# A nanobody against a PqqD family protein

The site on this PqqD family protein, from the TACK group of archaea, posed a mixed chemical problem. It combined tyrosine-rich strands, an acidic loop and helices bearing both nonpolar and charged side chains. A binder had to cover the nonpolar surface without leaving polar groups stripped of water and unpaired. All structures and binding effects here were computed and may be mistaken.

Target sequence: MLRVLPKKTVKEQIEEEIGYLFDEETGYVYELNETACKIWILAKDGLTDEEIIKRMFQEYAVDKAILERDVKDFLEKLMKYRLVEVIR

Starting nanobody: QVQLVESGGGLVQPGGSLRLSCAASGSISSHIVMGWYRQAPGKQRELVAHIISAGIIFYADSVKGRFTISRDNAKNTVYLQMNSLKPEDTAVYYCNEGKANKLDLYGGGDDPYASWGQGTQVTVSS

A model of the two together, with the target as the first chain:
């Protein structure tokens, strides 16, 4: 069970089908597609990885095992790029 | 390698205006994004404004309605029009450029990239 929150130094601009994250510390810019934006918003709202998977499984017609892997991989990418803090 | 040159800083009274320019030298491949950051003494650098495209622009809350970012793609130059300047806007302003790194469920992110200019001082005081 994994919970992450955006770092204070990460700013966002979320549009309808696309989003951008700006890391003030590095000056790096990241582009998120629509599905990634939904995960980002749910994480910002404090949902755990399991809660995010449950919420998205209700919305998307996708194999649950595939969704679970993809959500967890995306959260690991956010941690790899130091865009989030892990909350236990 | 792209070199960024900022200009247009200076000393101005509260309520005044300045226009910053940042020219990118060298050949620019597609989809370069550009922005402005600032750093006051003893503070962390903060994002002021970023332009991705004509329709996608970020402004920090502290500058919304006072600052306008724009870009001349033919000149590879980004501008920051700063109006109604306040003493708290005093900082070194840095131009930044890079590529938006795709970070989504299906693809890996490329290695992130950003370049910085040398900075231009803006001082707002009586």

Residues were numbered sequentially along each chain, without an antibody numbering scheme. All mutations were in the binder, and each variant was compared with the baseline, the best design up to that point.

## The CDR3 loop and its surroundings

L103I with L105P strengthened predicted binding and became the baseline. Ile103 kept leucine's backbone hydrogen bond to target Glu31 and its packing against Tyr30, Leu32 and Tyr81, while exchanging Lys77 for Phe74. Pro105 still touched target Ala36, Asp70 and Phe74 but no longer reached Thr35 or Ile39. Both new residues restrict the backbone and may have steadied the loop, although their contributions were not separated.

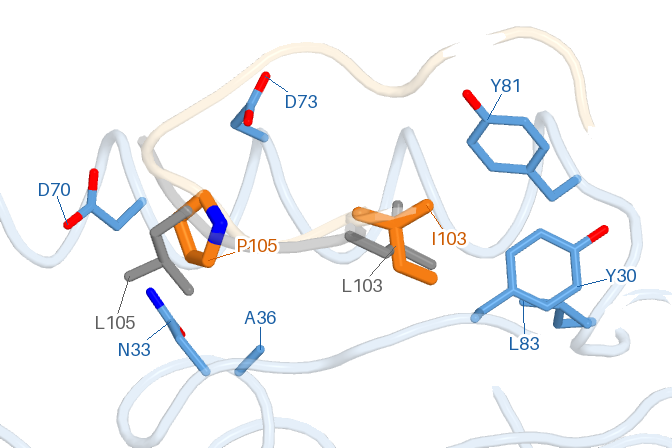
L103I and L105P near target Tyr30, Ala36, Asp70 and Tyr81, with old side chains gray, new ones orange and target residues blue. Each close-up shows one of several predicted models, with close polar atoms joined by dashes; the description keeps to bonds found in a majority of the models.

Predicted binding was much weaker with A100V and P105N. Val100 added contact with target Glu31, and Asn105 hydrogen-bonded to Asn33 and Asp70 but left Ala36 and Phe74. Elsewhere, binder His50 and Phe58 lost packing. The new polar bonds may have been poor compensation for nonpolar contact.

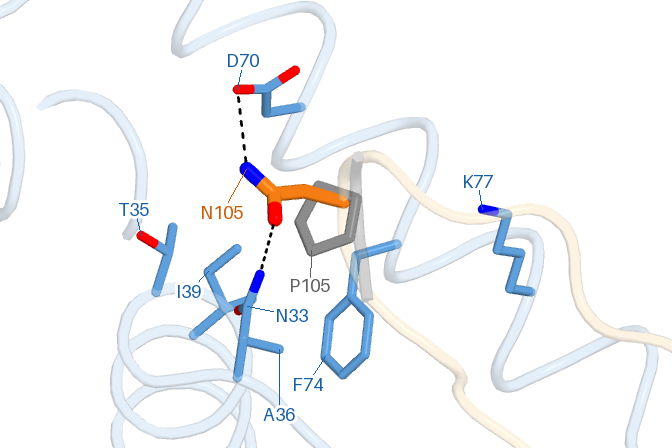
P105N among target Asn33, Ala36, Asp70 and Phe74.

F58Q, G107Y and P112A together also gave much weaker predicted binding. Gln58 bonded to the backbone of target Glu12 and stayed on Phe22 but lost Lys11, while Tyr107 merely preserved glycine's backbone bond to Lys77. Ala112 retained only Tyr28 of the target tyrosines that proline had touched, suggesting a cost for uncovering Tyr30 and Tyr81.

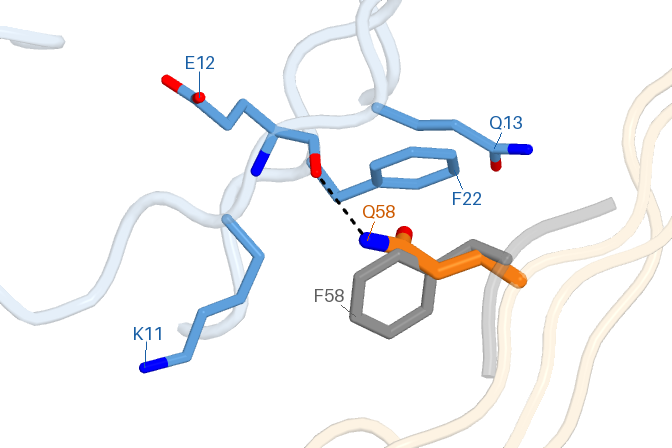
F58Q beside target Lys11, Glu12, Gln13 and Phe22.

The combination of A100Y, D104G and P105A weakened predicted binding greatly, and no reliable complex was obtained. In the baseline, these positions had touched target Tyr20, Asn33 and the patch around Phe74, respectively. Adjacent glycine and alanine could have loosened the loop, or tyrosine could have crowded the interface.

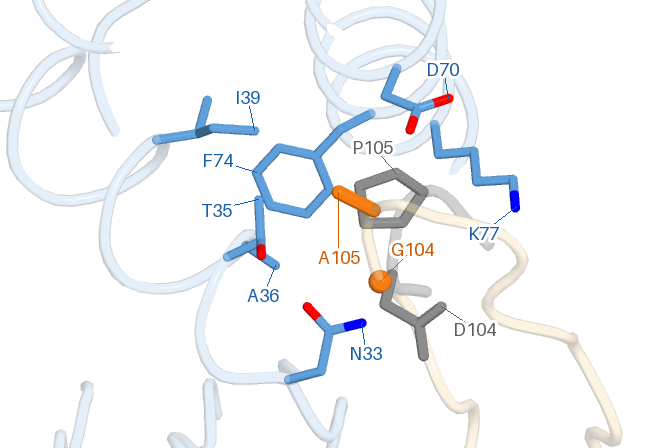
P105A and D104G near target Asn33, Ala36, Phe74 and Lys77.

## The strand edge and CDR2

With I57L, N101P and G107R, predicted binding was weaker. Leu57 gained a backbone bond to target Gln13, and Arg107 kept the one to Lys77. Asn101 had paired with the backbones of target Val29 and Glu31, but proline retained only Glu31 and also lost contact with Tyr30. Proline has no amide hydrogen to donate, which probably interrupted the strand pairing.

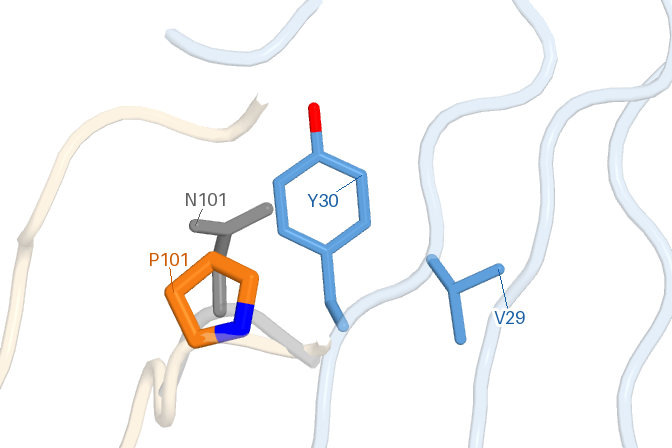
N101P alongside target Val29 and Tyr30.

I57Y and I103D led to much weaker predicted binding and an uncertain placement of the binder. Ile57 had only grazed target Gln13, whereas Ile103 had sat among Tyr30, Leu32, Phe74 and Tyr81. Putting a carboxylate in that nonpolar pocket was the likelier cause, given the cost of removing its water.

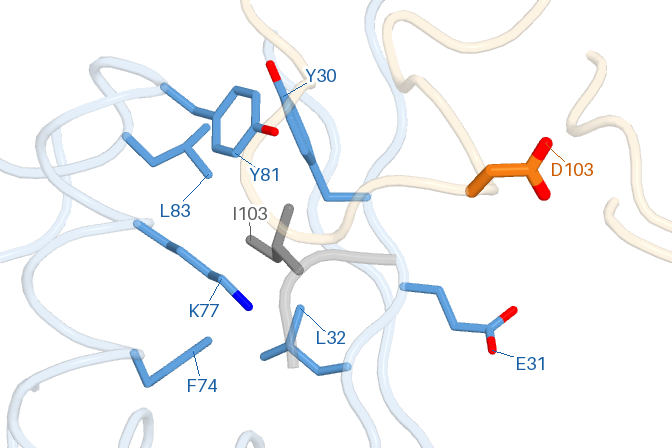
I103D, superimposed on the baseline pose, among target Tyr30, Leu32, Phe74 and Tyr81.

For I57T, P105L and G109R, predicted binding was much weaker, again without a dependable pose. Binder positions 57 and 109 had made little contact, and Pro105 had rested on target Ala36, Asp70 and Phe74. Leucine had fitted at 105 in the starting design, so the contacts did not explain the size of the loss.

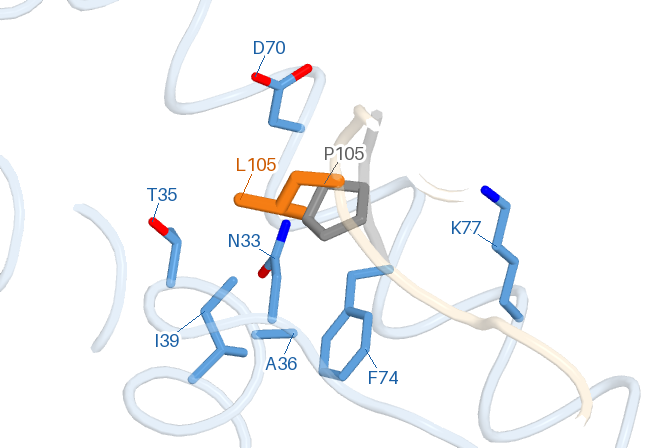
P105L near target Thr35, Ala36, Ile39 and Phe74.

F58I paired with Y113F weakened predicted binding. Ile58 stayed on target Phe22 but traded Lys11 and Glu12 for Gln13, while binder residue 113 remained marginal to Tyr28. As with the earlier glutamine, the result suggested that a broad aromatic ring covered this surface better.

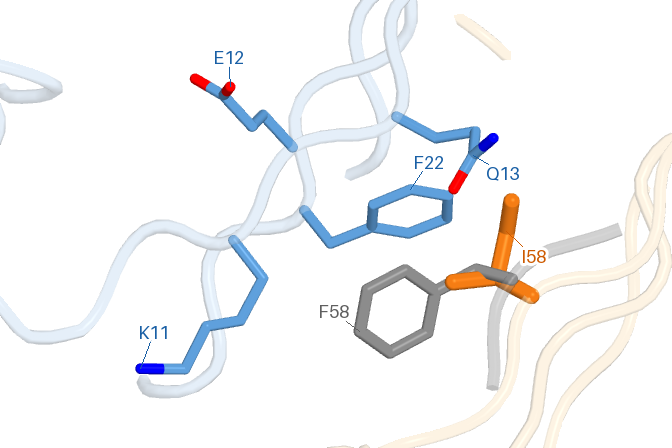
F58I beside target Lys11, Glu12, Gln13 and Phe22.

## The face of the sheet

I56W and N101L left predicted binding essentially unchanged, and neither was retained. Trp56 extended isoleucine's contact with target Tyr20 to Glu15 and Ile18. Leu101 preserved the backbone pairing and additionally reached target Tyr81. The extra contact brought no evident net benefit.

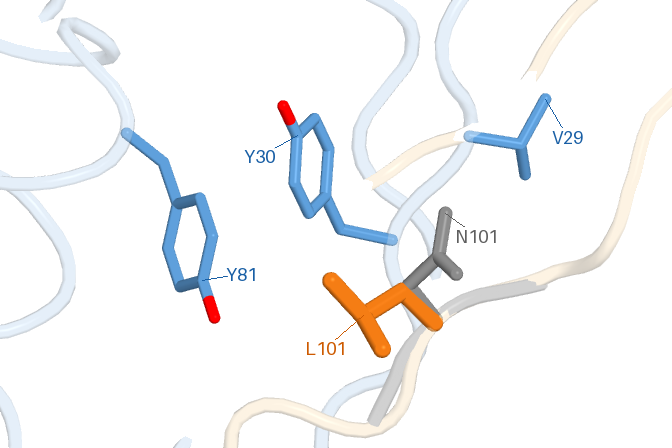
N101L near target Val29, Tyr30 and Tyr81.

Much weaker predicted binding followed N96K and A114Q. Lys96 still bonded to the backbone of target Gly27, and Gln114 added a bond to that of Thr26. However, binder Tyr37, His50 and Ile52 lost their respective contacts with target Glu24, Val29 and Phe22. Longer side chains beside this turn may have shifted the binder on the sheet.

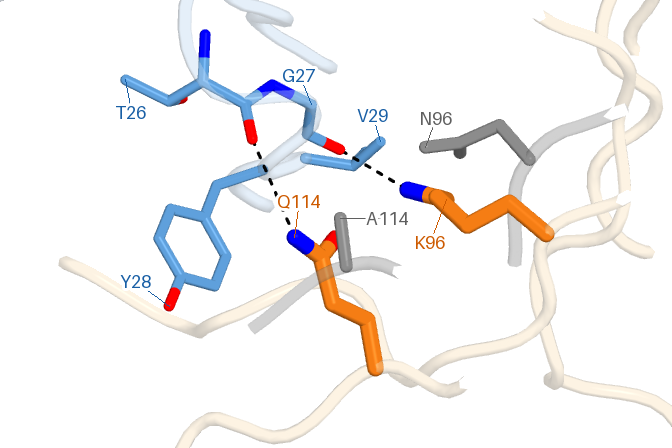
A114Q and N96K around target Thr26, Gly27, Tyr28 and Val29.

I52L together with G109L made predicted binding much weaker and yielded no trustworthy complex. Ile52 had packed against target Tyr20 and Phe22, while Gly109 had only brushed Tyr81. Altered branching at 52 or lost backbone freedom at 109 could have mattered, but the cause remained unresolved.

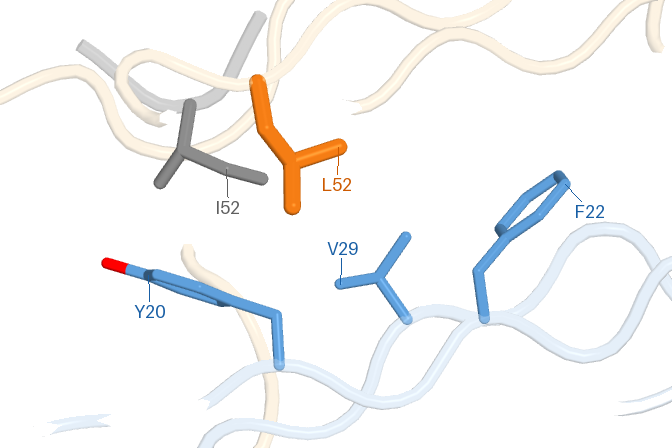
I52L near target Tyr20, Phe22 and Val29.

G98A, N101V and G107D gave stronger predicted binding, and all were carried into the new baseline. Ala98 touched target Val29, where glycine had made no steady contact. Val101 lost packing on target Tyr30 but kept the pairing with Val29 and Glu31, and Asp107 kept the backbone bond to Lys77. Binder Asp104 and Tyr106 gained hydrogen bonds to target Asn33 and Asp73. The added methyl, valine's preference for strands and a negative charge near Lys77 could each have helped.

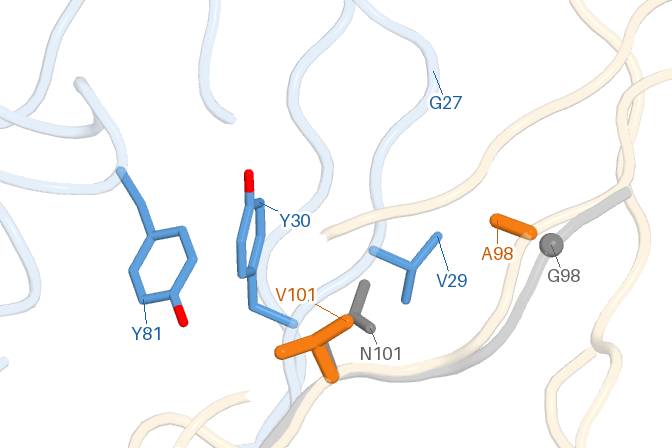
N101V and G98A near target Gly27, Val29, Tyr30 and Tyr81.

## The rim of the site

Predicted binding was about the same with V33A, H50M and I56F, so the baseline stood. Binder Ala33 and Met50 largely withdrew from target Val29, although Met50 stayed on Phe22. Phe56 added target Ile18 to isoleucine's contacts with Glu15 and Tyr20. Gains and losses may have cancelled, or each may have been minor.

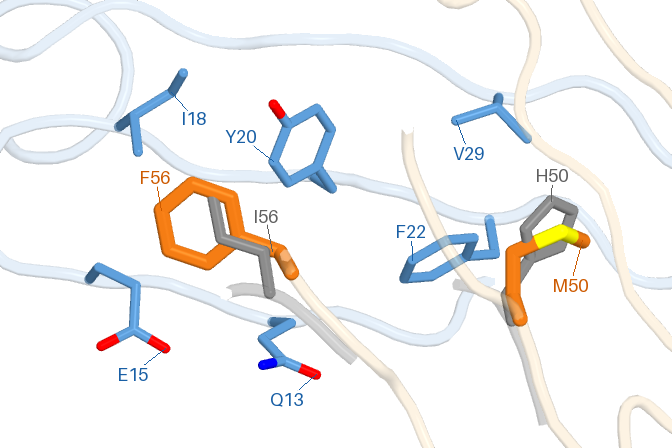
I56F and H50M near target Glu15, Ile18, Tyr20, Phe22 and Val29.

I56R and G109Y made no appreciable difference to predicted binding and were not kept. Arg56 turned the contact with target Glu15 into a salt bridge and packed against Ile18 and Tyr20. Tyr109 reached target Lys77, Lys80 and Tyr81, well beyond glycine's light touch. These additions probably lay where water competes effectively for charged groups.

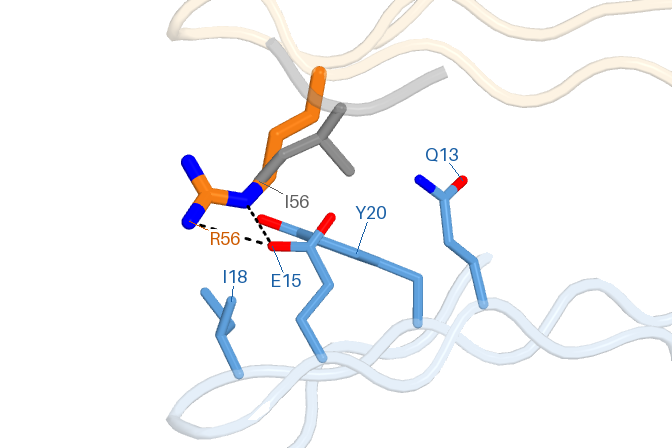
I56R beside target Glu15, Ile18 and Tyr20.

With K99R and Y106R, predicted binding stayed level and the baseline was unchanged. Binder residue 99 still only skimmed target Val29. Arg106 kept the backbone bond to target Asp73 and replaced tyrosine's packing on Arg69 and Asp73 with a salt bridge to Asp70. Repulsion from nearby Arg69 may have offset that attraction.

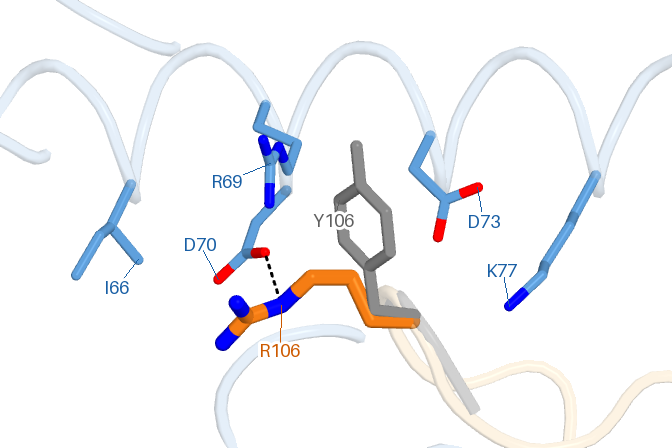
Y106R among target Arg69, Asp70, Asp73 and Lys77.

## CDR3 along the helix and turn

N96D, Y106T and D107T weakened predicted binding sharply. Asp96 lost the bond to the backbone of target Gly27, plausibly because aspartate cannot donate to a carbonyl as asparagine can. Thr106 fell away from target Arg69 and Asp73, while Thr107 retained the backbone bond to Lys77. Binder His50 and Ile52 also lost packing on the sheet.

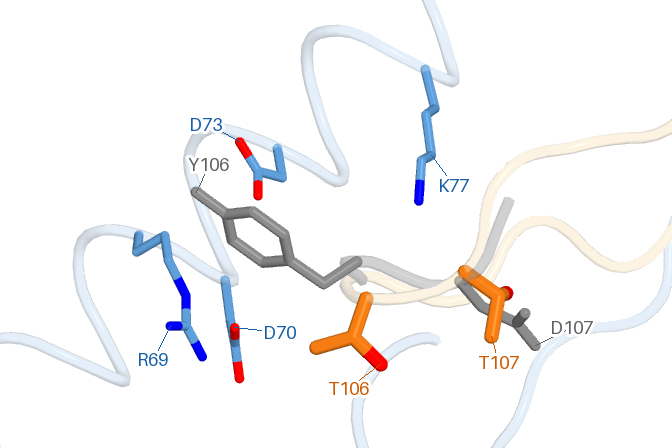
Y106T and D107T near target Arg69, Asp70, Asp73 and Lys77.

The variant carrying K99E, V101I and P112A showed much weaker predicted binding. Glu99 remained peripheral, and Ile101 preserved the strand pairing. Ala112 again gave up target Tyr30 and Tyr81, and binder Asn96, His50 and Phe58 lost contacts. The recurrence implicated removal of Pro112, although that mutation was never tested alone.

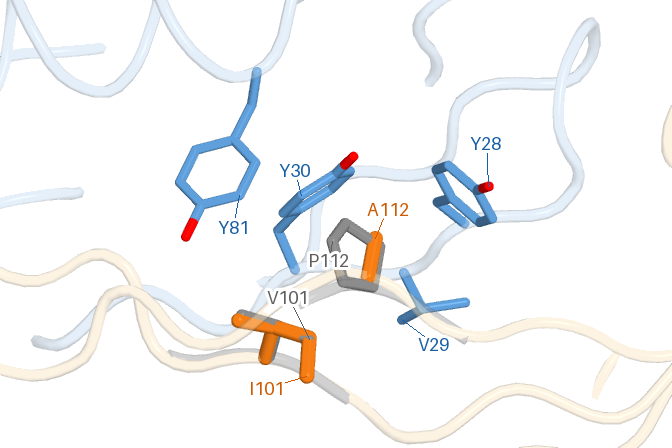
V101I and P112A near target Tyr28, Val29, Tyr30 and Tyr81.

P105R, Y106R and D110F resulted in weaker predicted binding. Arg105 left target Ala36, Asp70 and Phe74, and the backbone bond of binder residue 106 moved from Asp73 to Lys77. Phe110 and the unchanged Asp107 lost their backbone bonds to target Tyr81 and Lys77, respectively. Since Y106R had been tolerated in an earlier variant, the apparent loop rearrangement more likely arose from the other mutations.

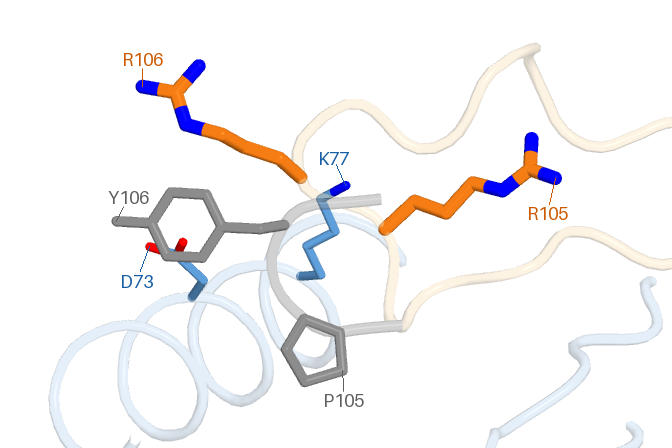
P105R and Y106R near target Asp73 and Lys77, with the baseline binder superimposed on the new pose.

## The assembled interface

The best design carried G98A, N101V, L103I, L105P and G107D, all in CDR3. Its predicted binding was much stronger than that of the starting nanobody, and its interface was modelled with confidence.

Final nanobody: QVQLVESGGGLVQPGGSLRLSCAASGSISSHIVMGWYRQAPGKQRELVAHIISAGIIFYADSVKGRFTISRDNAKNTVYLQMNSLKPEDTAVYYCNEAKAVKIDPYDGGDDPYASWGQGTQVTVSS

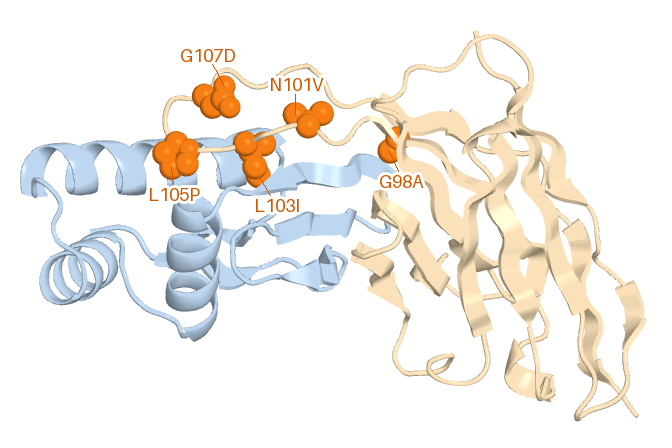
The final complex, with the target pale blue, the binder pale orange and side chains that differ from the start as orange spheres.

## What the target wanted from a binder

Because mutations were always combined, preferences at single positions remained inferences. The predictions favored a CDR3 that paired with the target strand at Val29 and Glu31, using an intact backbone amide at binder position 101, valine in the best design. They also favored compact nonpolar side chains: Ala98 on target Val29, Ile103 among Tyr30, Leu32, Phe74 and Tyr81, Pro105 on Ala36 and Phe74, and Pro112 across Tyr28, Tyr30 and Tyr81.

Around this core, the favored designs kept binder Ile52 and aromatic Phe58 on target Phe22, with Asn96 bonding to the Gly27 backbone. Binder Leu47 and Arg45 held the target's Glu24 and Glu25 but were never varied. Along the helix, binder position 106 accepted a large side chain, tyrosine or arginine, and Asp107 bonded to target Lys77 through its backbone.

The predictions argued against polar or charged residues at binder positions 103 and 105, proline at 101, charge at 96, and smaller side chains at 58 or 112. Enlarging residue 56 or adding salt bridges at the rim gave no net predicted gain.